Mutating a nanobody against thioredoxin

The target is thioredoxin: MPTVELTKDNFEETVTGSEIVLIDFWAAWCGPCRMFGPVYEKAAARHSDIVFGKVDTEAQPELAGAFQISSIPTLMAVRDRTVLYSQPGALPPQALEDLIGRIRAVDMDDVRRQAAGSRGAK

The starting binder is this nanobody, numbered sequentially rather than by an antibody scheme: EVQLVESGGGLVQPGGSLTLSCAASGSTSSIYLMAWYRQAPGKKRELVAGINRGGITVYMDSVKGRFTISRDNAKNSVYLQMNSLRAEDTAVYYCAAKDRGGTRMKYWGQGTLVTVSS

Computed backbone of the complex, before any changes:
Amino acid sequence: MPTVELTKDNFEETVTGSEIVLIDFWAAWCGPCRMFGPVYEKAAARHSDIVFGKVDTEAQPELAGAFQISSIPTLMAVRDRTVLYSQPGALPPQALEDLIGRIRAVDMDDVRRQAAGSRGAK
Amino acid sequence: EVQLVESGGGLVQPGGSLTLSCAASGSTSSIYLMAWYRQAPGKKRELVAGINRGGITVYMDSVKGRFTISRDNAKNSVYLQMNSLRAEDTAVYYCAAKDRGGTRMKYWGQGTLVTVSS
């Protein structure tokens, strides 16, 4: 599947419309971001059940601000509307595949139970 | 016309810290991106860290967690806090800046030498 440009206008629909969404926060002036782009695109071709989104932080400052993005590249993984991974830095191809495997392996019933049990806590 | 002036370089022991500063002057209202590059002897100049006017940063992998770039837009200045310095960080460090658009830096400072040696 091709990657998807995410904007303030389509972000919520995308995240709620798919079980797993990865997000690459990037900018054209960022050399490491441009080097990561091909790695991300190749992974998108291998994982058609996952939405591979890209947020151009120059075009989408409000969206970048909402997620408190202070460094790029940043990779974020969202499953069932829950952020499971958010780290600055690009990943090599094998590390990206390993991350995807870990995201797929998460016990989301347990994550949802923990979230429900803690919604009233501090 | 923009001029960039670096300061803060020097000799430091491995594990030590330095702060580099760069002040921009002249026609600075168009400056959007400011960055630090470095060049070790016999090597190509490479990006160390960059920061845009909105405060979003980039770092090369070998300096992440050790170096911090910051910016004061009112003073048109950028800073590089370098901690846990290693011998391989020895280089001439250059401040660079560009306006919005394109990918190449437009203005360059003269450089400041950082030497990490016991």
């Amino acid at each position: 599947m091709p990657t998807v440009e995410l904007t303030k206008d389509n972000f919520e629909e995308t995240v709620t419309g798919s079980e797993i969404v990865l997000i690459d926060f990037w900018a054209a002036w960022c050399g490491p971001c441009r080097m990561f782009g091909p790695v991300y695109e190749k992974a998108a071709a291998r994982h058609s059940d996952i939405v591979f989104g890209k947020v151009d932080t120059e075009a989408q400052p409000e969206l970048a601000g909402a997620f408190q993005i202070s460094s790029i590249p940043t990779l974020m993984a969202v499953r069932d509307r829950t952020v499971l991974y958010s780290q600055p830095g690009a990943l090599p191809p094998q590390a990206l595949e390993d991350l995807i495997g870990r995201i797929r392996a998460v016990d989301m019933d347990d994550v949802r139970r923990q979230a429900a049990g803690s919604r009233g806590a501090k | 016309e923009v001029q960039l002036v670096e300061s803060g370089g020097g000799l430091v022991q491995p594990g030590g810290s330095l702060t580099l500063s760069c002040a921009a002057s002249g026609s600075t209202s168009s400056i959007y991106l400011m960055a630090w590059y470095r060049q070790a002897p016999g090597k190509k100049r490479e990006l160390v860290a960059g920061i845009n006017r909105g405060g979003i940063t980039v770092y090369m992998d070998s300096v992440k967690g050790r170096f911090t770039i910051s910016r004061d837009n009112a003073k048109n200045s950028v800073y590089l806090q370098m901690n846990s310095l290693r011998a391989e960080d020895t280089a001439v460090y250059y401040c660079a800046a560009k306006d919005r658009g394109g990918t190449r830096m437009k203005y360059w400072g003269q450089g400041t030498l950082v030497t990490v040696s016991s």

Nothing here is measured experimentally; the structures and the effects on binding are all computed predictions.

1. The Ile56Gly+Val58Leu variant should, by prediction, bind less tightly than the starting nanobody, our first working design. In the binder's CDR2, Ile56 rests against the target's Thr57 and Ile72, while Val58 covers the target's Trp29, Cys30 and Pro32. The variant has no reliable modelled placement. Stripping away the isoleucine side chain is a plausible cause, but the two mutations cannot be separated, and we keep neither.

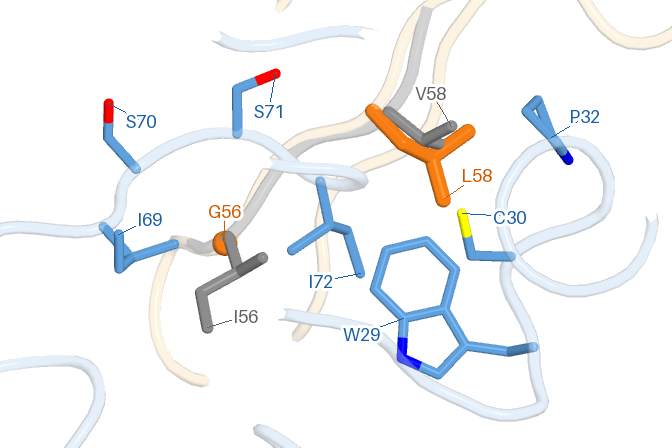
Val58Leu and Ile56Gly are overlaid on the earlier pose near target Trp29, Pro32 and Ile72, with old side chains gray, new ones orange and target residues blue. The close-ups each come from a single predicted structure, whose polar contacts are dashed; only those that persist from model to model count as bonds in the text.

2. The Asn52Gln variant is predicted to be a stronger binder than the working design. Asn52, in CDR2, only grazes the target's Trp29 and Glu58. Glutamine, one methylene longer, lies against Trp29 and hydrogen-bonds to it, so reach is probably what helps. In CDR3, the binder's Lys98 also settles against Trp29, and its Gly101 backbone gains a hydrogen bond to Glu58. This becomes the working design.

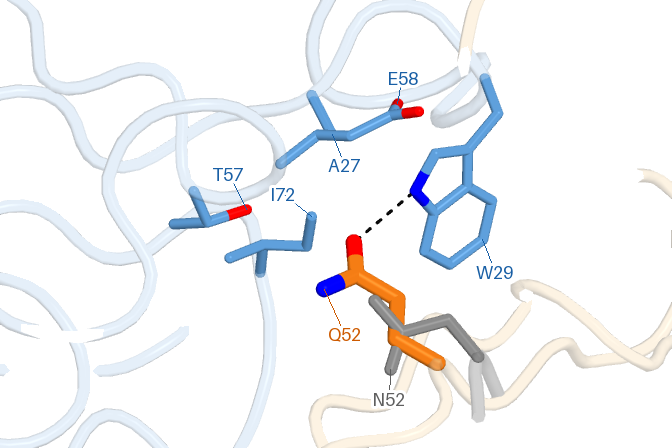
Asn52Gln is shown with target Trp29, Thr57 and Glu58.

3. The Thr57Gln variant is set against the working design, and its predicted binding is about the same. The binder's Thr57, in CDR2, pairs backbone to backbone with the target's Ser70 and Ile72. Glutamine preserves that pairing and drops a further hydrogen bond to the Ser70 backbone, which apparently matters little. We stay with threonine.

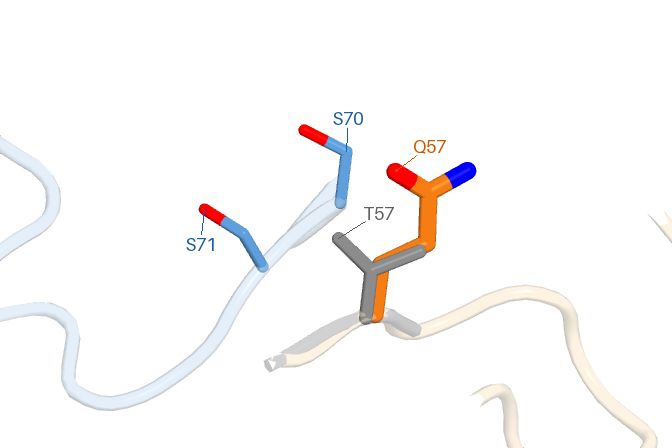
The binder's Thr57Gln appears beside target Ser70 and Ser71.

4. Note that Gly55Lys+Arg100Tyr is expected to weaken the complex. The binder's Gly55, in CDR2, just brushes target Ser70, and its Arg100, in CDR3, hydrogen-bonds to the backbone of target Glu58. The variant cannot be placed with confidence, so we cannot tell whether the new bulk at 55, the loss of arginine or both are responsible. The working design stands.

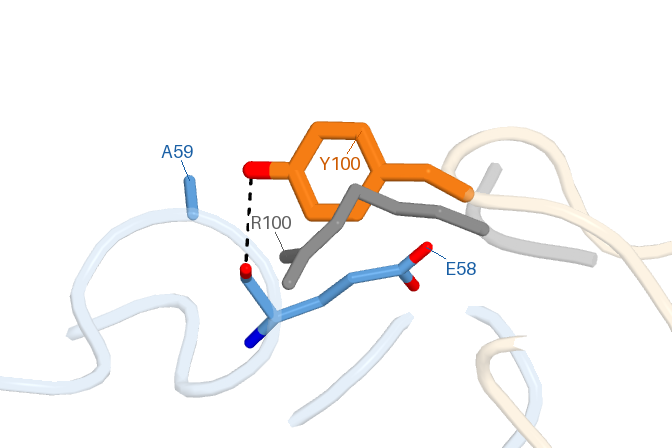
Arg100Tyr is shown with target Glu58 and Ala59.

5. Binding-wise, the Leu33Tyr+Ile56Gly variant is predicted to be severely impaired. In the working design, Leu33 of CDR1 leans on target Trp29, and Ile56 nestles among the target's Thr57, Ile69, Ser71 and Ile72. No dependable pose emerges for the variant. Tyrosine may crowd the tryptophan and glycine may leave a cavity, though neither is tested alone. Both are dropped.

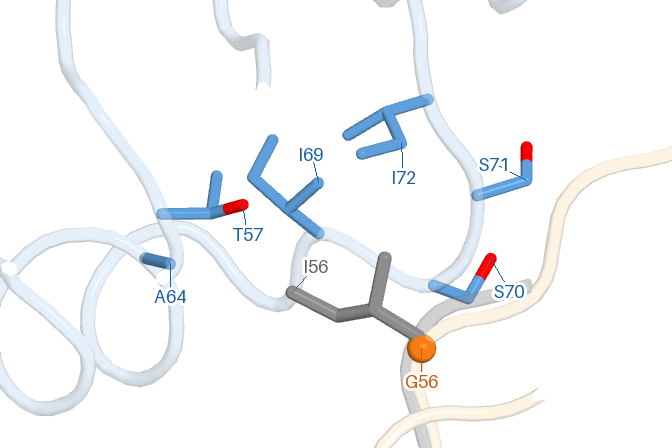
Ile56Gly is superimposed on the earlier pose, among target Thr57, Ile69, Ser71 and Ile72.

6. The Gln52Phe variant should bind far less tightly than the working design, according to the prediction. The binder's Gln52 both touches target Trp29 and hydrogen-bonds to it. Phenylalanine is bulkier and its ring cannot make that bond, and either difference could explain why no convincing complex is found. Glutamine stays.

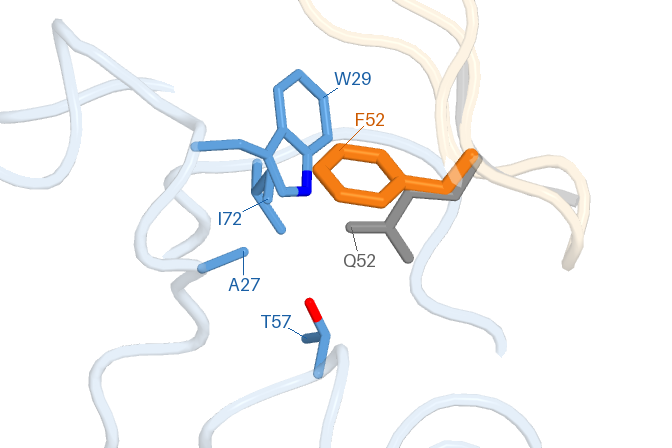
Gln52Phe is laid onto the earlier pose near target Ala27, Trp29, Thr57 and Ile72.

7. When the Thr57Ile variant is set against the working design, its computed binding is essentially indistinguishable. Isoleucine, like glutamine before it, gives up threonine's extra hydrogen bond but retains the main-chain pairing with target Ser70 and Ile72. Since a polar and a nonpolar replacement fare alike, this binder position seems to work through its backbone. We keep threonine.

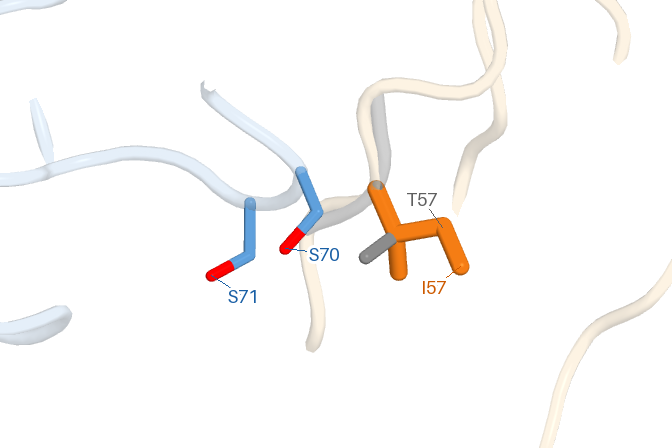
The binder's Thr57Ile is drawn next to target Ser70 and Ser71.

8. Tyr32Asn+Val58Met is expected to strengthen the complex. In CDR1, Tyr32 simply lies against target Glu58, whereas asparagine hydrogen-bonds to it, a natural match of amide and carboxylate. The binder's flexible Met58 covers the target's Trp29, Cys30 and Pro32 as valine does, though without valine's contact with Ile72. The binder's Gln52 also gains a hydrogen bond to target Thr57. We cannot divide the credit, and both mutations enter the working design.

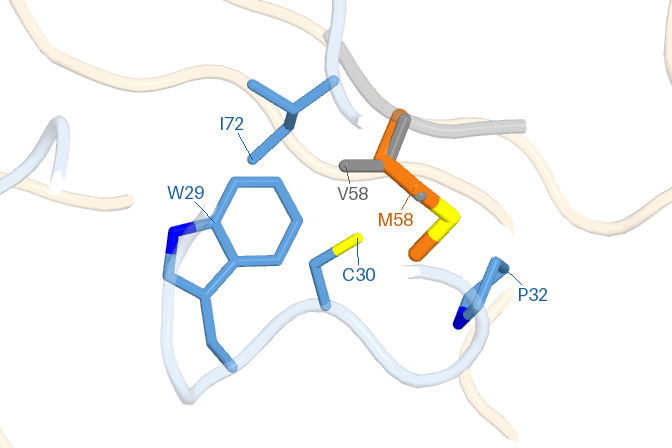
Val58Met is shown with target Trp29, Cys30, Pro32 and Ile72.

9. In predicted binding, the Gln52Asn+Gly102Ala variant is greatly impaired. The binder's Asn52 hydrogen-bonds to target Glu58, abandoning glutamine's hold on target Trp29 and Thr57. In CDR3, Gly102 skims the target's Ala28, Trp29 and Glu58, while alanine makes no lasting contact. The binder's Ile56 also loses target Ile69, and its Lys98 loses both Trp29 and a salt bridge to Glu58. Either mutation could contribute, and neither is kept.

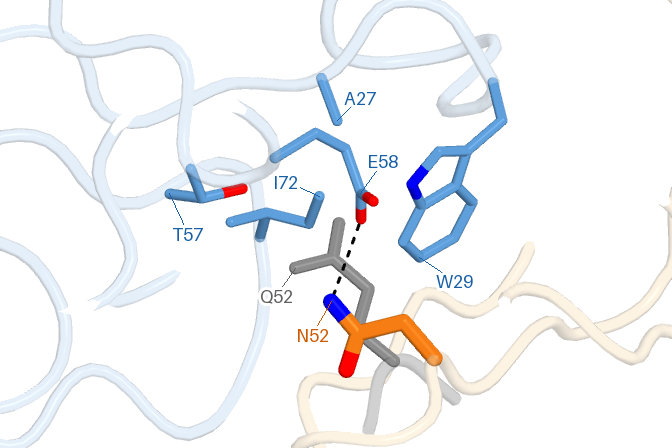
Gln52Asn appears with target Trp29, Thr57 and Glu58.

10. The Gln52Trp+Gly101Asn variant should, as modelled, bind much less tightly than the working design. It replaces the binder's Gln52, which bonds to target Trp29 and Thr57, and its Gly101, whose backbone bonds to target Glu58. Without a trustworthy pose, we can only suspect that tryptophan is too large or that the loop needs glycine's flexibility. The working design is unchanged.

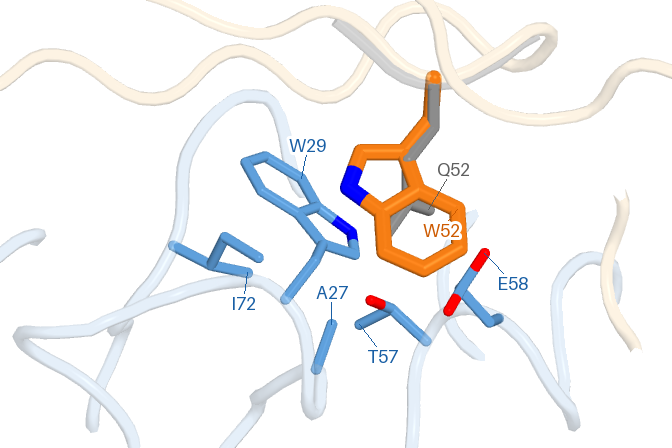
Gln52Trp is overlaid on the earlier pose beside target Trp29, Thr57 and Glu58.

11. The Gln52Asn variant is predicted to be a far weaker binder than the working design. It yields no reliable placement, but it does show that shortening this side chain is enough for a large loss without Gly102Ala. Asparagine has the same amide as glutamine, so presumably it lacks the length to engage target Trp29 and Thr57. We retain Gln52.

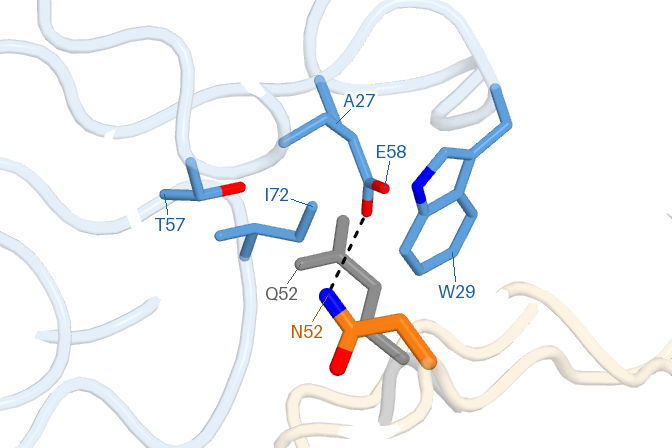
Gln52Asn is drawn among target Ala27, Trp29, Thr57, Glu58 and Ile72.

12. The Gly102Asp variant is set against the working design, and its predicted binding is far inferior. Glycine's light touch on target Ala28, Trp29 and Glu58 gives way to no stable contact. Its CDR3 neighbours let go too: Arg100 no longer lies against Glu58, Gly101 loses its backbone bond to Glu58, and Thr103 leaves Ala28. Aspartate may repel the glutamate or distort the loop, and we discard it.

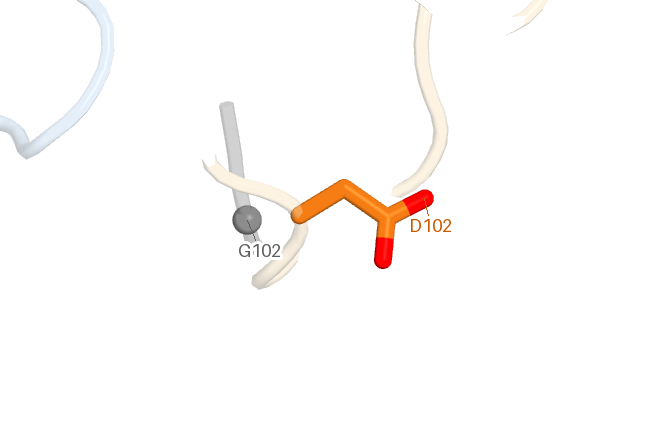
Gly102Asp is shown with no target residue near enough to draw.

13. Note that Gln52Tyr+Thr57Tyr is expected to weaken the complex greatly. In the working design, Gln52 bonds to target Trp29 and Thr57, and the binder's own Thr57 pairs with target Ser70 and Ile72. The variant has no credible pose. The earlier phenylalanine result casts suspicion on the ring at 52, although tyrosine at 57 may also hurt. Neither goes forward.

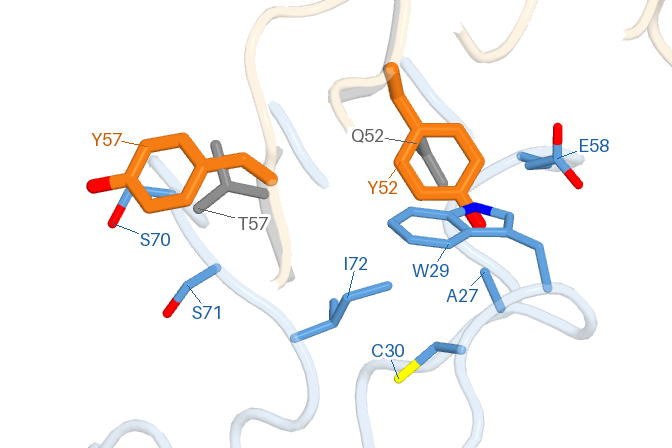
Thr57Tyr and Gln52Tyr are laid onto the earlier pose near target Trp29, Glu58, Ser70 and Ile72.

14. Binding-wise, the Leu33Val variant is predicted to be improved. Valine maintains this CDR1 position's contact with target Trp29 using a smaller side chain. Elsewhere, the binder's framework Met60 comes to rest on target Pro32, while its Arg100 stops lying against target Glu58. Trimming the side chain may let the nanobody seat itself better around the tryptophan. Val33 joins the working design.

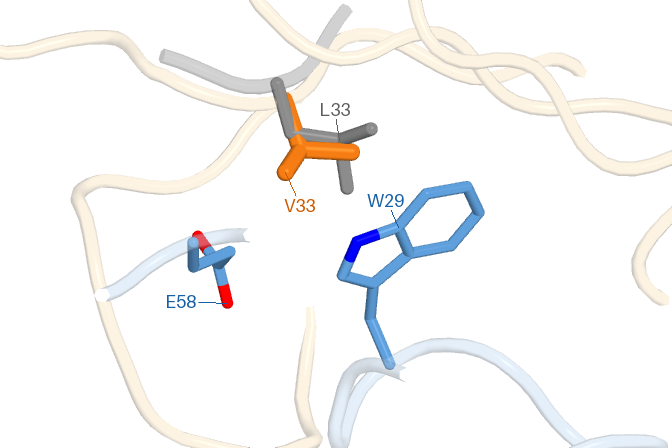
Leu33Val is shown beside target Trp29 and Glu58.

15. The Gln52Asn variant, now alongside Val33, should bind less tightly than the working design, going by the prediction. Asparagine again trades glutamine's contacts with target Trp29 and Thr57 for a hydrogen bond to target Glu58. That glutamate in turn loses its salt bridge to the binder's Lys98 and its bond to the Gly101 backbone. The exchange looks like a poor one, and glutamine remains.

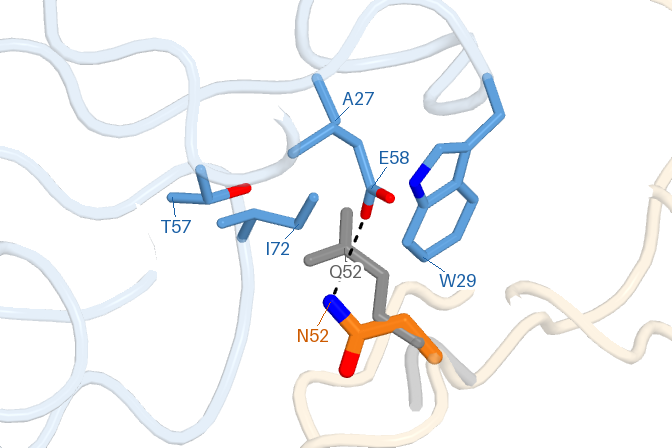
Gln52Asn is seen close up with target Trp29, Thr57 and Glu58.

16. The Arg53Lys+Ile56Ser variant is computed to be a much weaker binder than the working design. At CDR2 position 53, neither residue holds a steady contact. At 56, serine hydrogen-bonds to the backbone of target Ile69 but forfeits isoleucine's fit against the target's Thr57, Ile69, Ser71 and Ile72. The binder's Met60 leaves target Pro32, while its Arg100 again lies against target Glu58. Lost nonpolar packing is the likelier cause, though it is not isolated. We keep neither mutation.

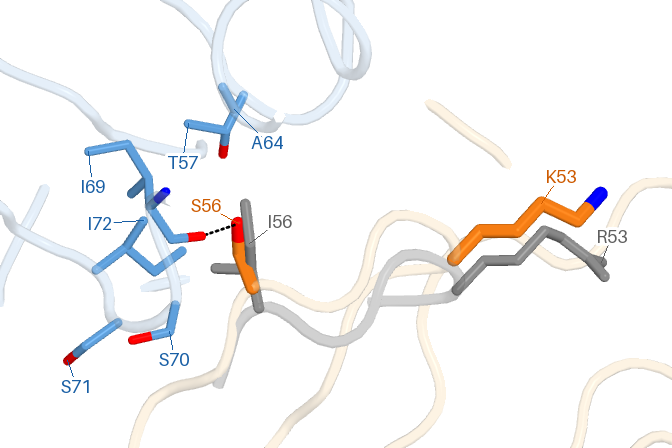
Ile56Ser and Arg53Lys appear with target Thr57, Ile69, Ser71 and Ile72.

17. Set against the working design, the Asn32Lys variant has much the same predicted binding. Where the binder's Asn32 hydrogen-bonds to target Glu58, lysine hardly meets it, despite their opposite charges. The binder's Arg100 and Gly101 also lose their hydrogen bonds to that residue. The contacts do not explain why this costs so little, and we stay with Asn32.

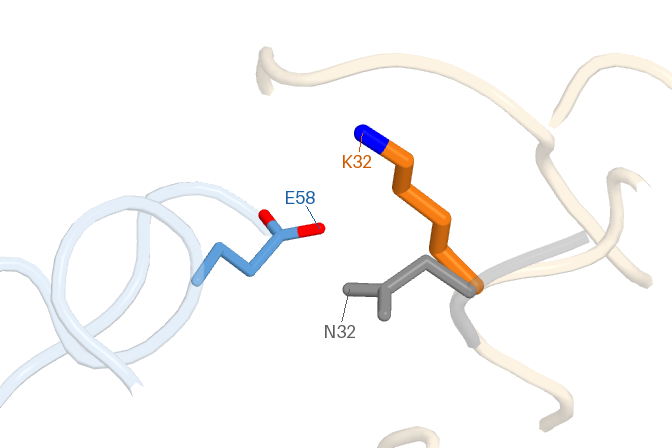
Asn32Lys is drawn with target Glu58.

18. The Lys98Tyr mutation is expected to weaken the complex sharply. In CDR3, Lys98 lies along target Trp29 and forms a salt bridge with target Glu58. Tyrosine still touches the tryptophan and hydrogen-bonds to the glutamate, but it is neutral and more rigid. With the same partners engaged, we infer that lysine's charge, and perhaps its slender shape, matters here. Lysine stays.

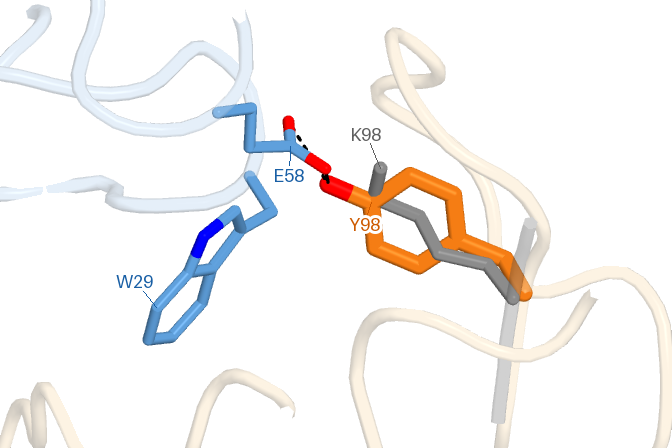
Lys98Tyr is shown with target Trp29 and Glu58.

19. Binding-wise, the Thr57Gln+Gly102Ala variant is predicted to be about unchanged. The binder's Gln57 again keeps the backbone pairing with target Ser70 and Ile72, without threonine's extra bond. Its Ala102 only brushes target Glu58, and its Gly101 loses the backbone bond to that residue. Alanine therefore seems tolerable at 102, and losing that bond is unlikely by itself to explain the aspartate result. The working design stands.

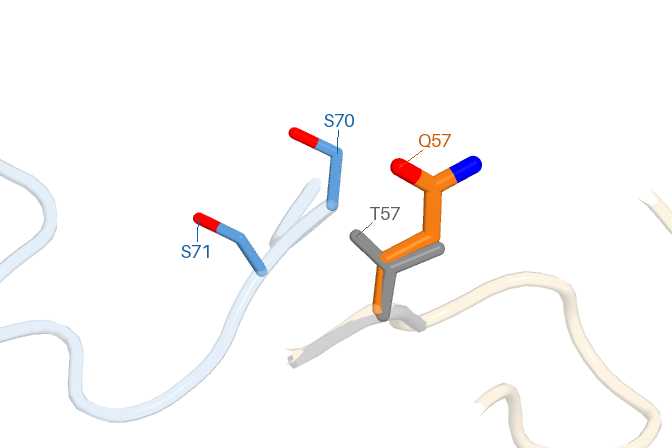
The binder's Thr57Gln is seen with target Ser70 and Ser71.

The best design overall is variant 14, which carries Tyr32Asn+Leu33Val+Asn52Gln+Val58Met. Its interface is modelled with confidence, and it is predicted to bind far better than the starting nanobody.

Its sequence is: EVQLVESGGGLVQPGGSLTLSCAASGSTSSINVMAWYRQAPGKKRELVAGIQRGGITMYMDSVKGRFTISRDNAKNSVYLQMNSLRAEDTAVYYCAAKDRGGTRMKYWGQGTLVTVSS

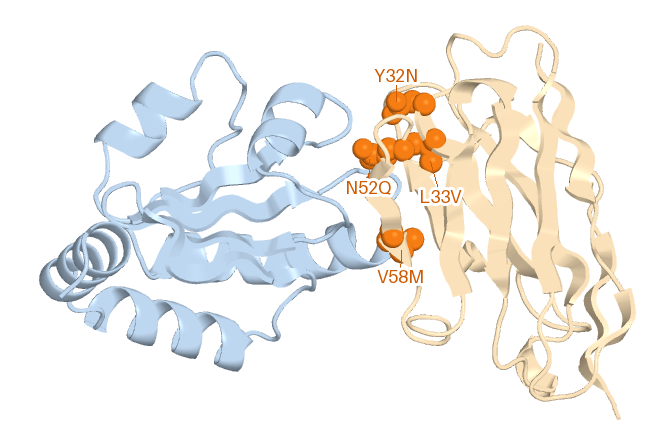
The whole final complex shows thioredoxin in pale blue and the binder in pale orange, with side chains that differ from the start as orange spheres.

So what does thioredoxin want from a binder? The predictions favor a close fit around its Trp29, supplied here by the binder's Val33, Leu47, Gln52, Met58, Lys98 and Met105. Binder position 52 is the clearest case: glutamine reaches target Trp29 and Thr57, asparagine appears too short, and every variant with an aromatic ring there fares far worse. At binder position 33, valine is preferred to leucine. At 98, the predictions favor lysine, which can lie on the tryptophan while pairing its charge with target Glu58.

They also favor a nonpolar side chain at binder position 56, with isoleucine fitting against target Ile69 and Ile72, although its replacements are only tested alongside other mutations. The binder's Asn32 and Met58 are favored as a pair, and lysine serves about as well at 32. Binder position 57 seems mainly to need its backbone paired with target Ser70 and Ile72, and accepts threonine, glutamine or isoleucine.

On these predictions, the things to avoid in the binder are a shorter or aromatic side chain at 52, glycine or serine at 56, tyrosine in place of the charged Lys98, and aspartate at 102, where glycine or alanine will do.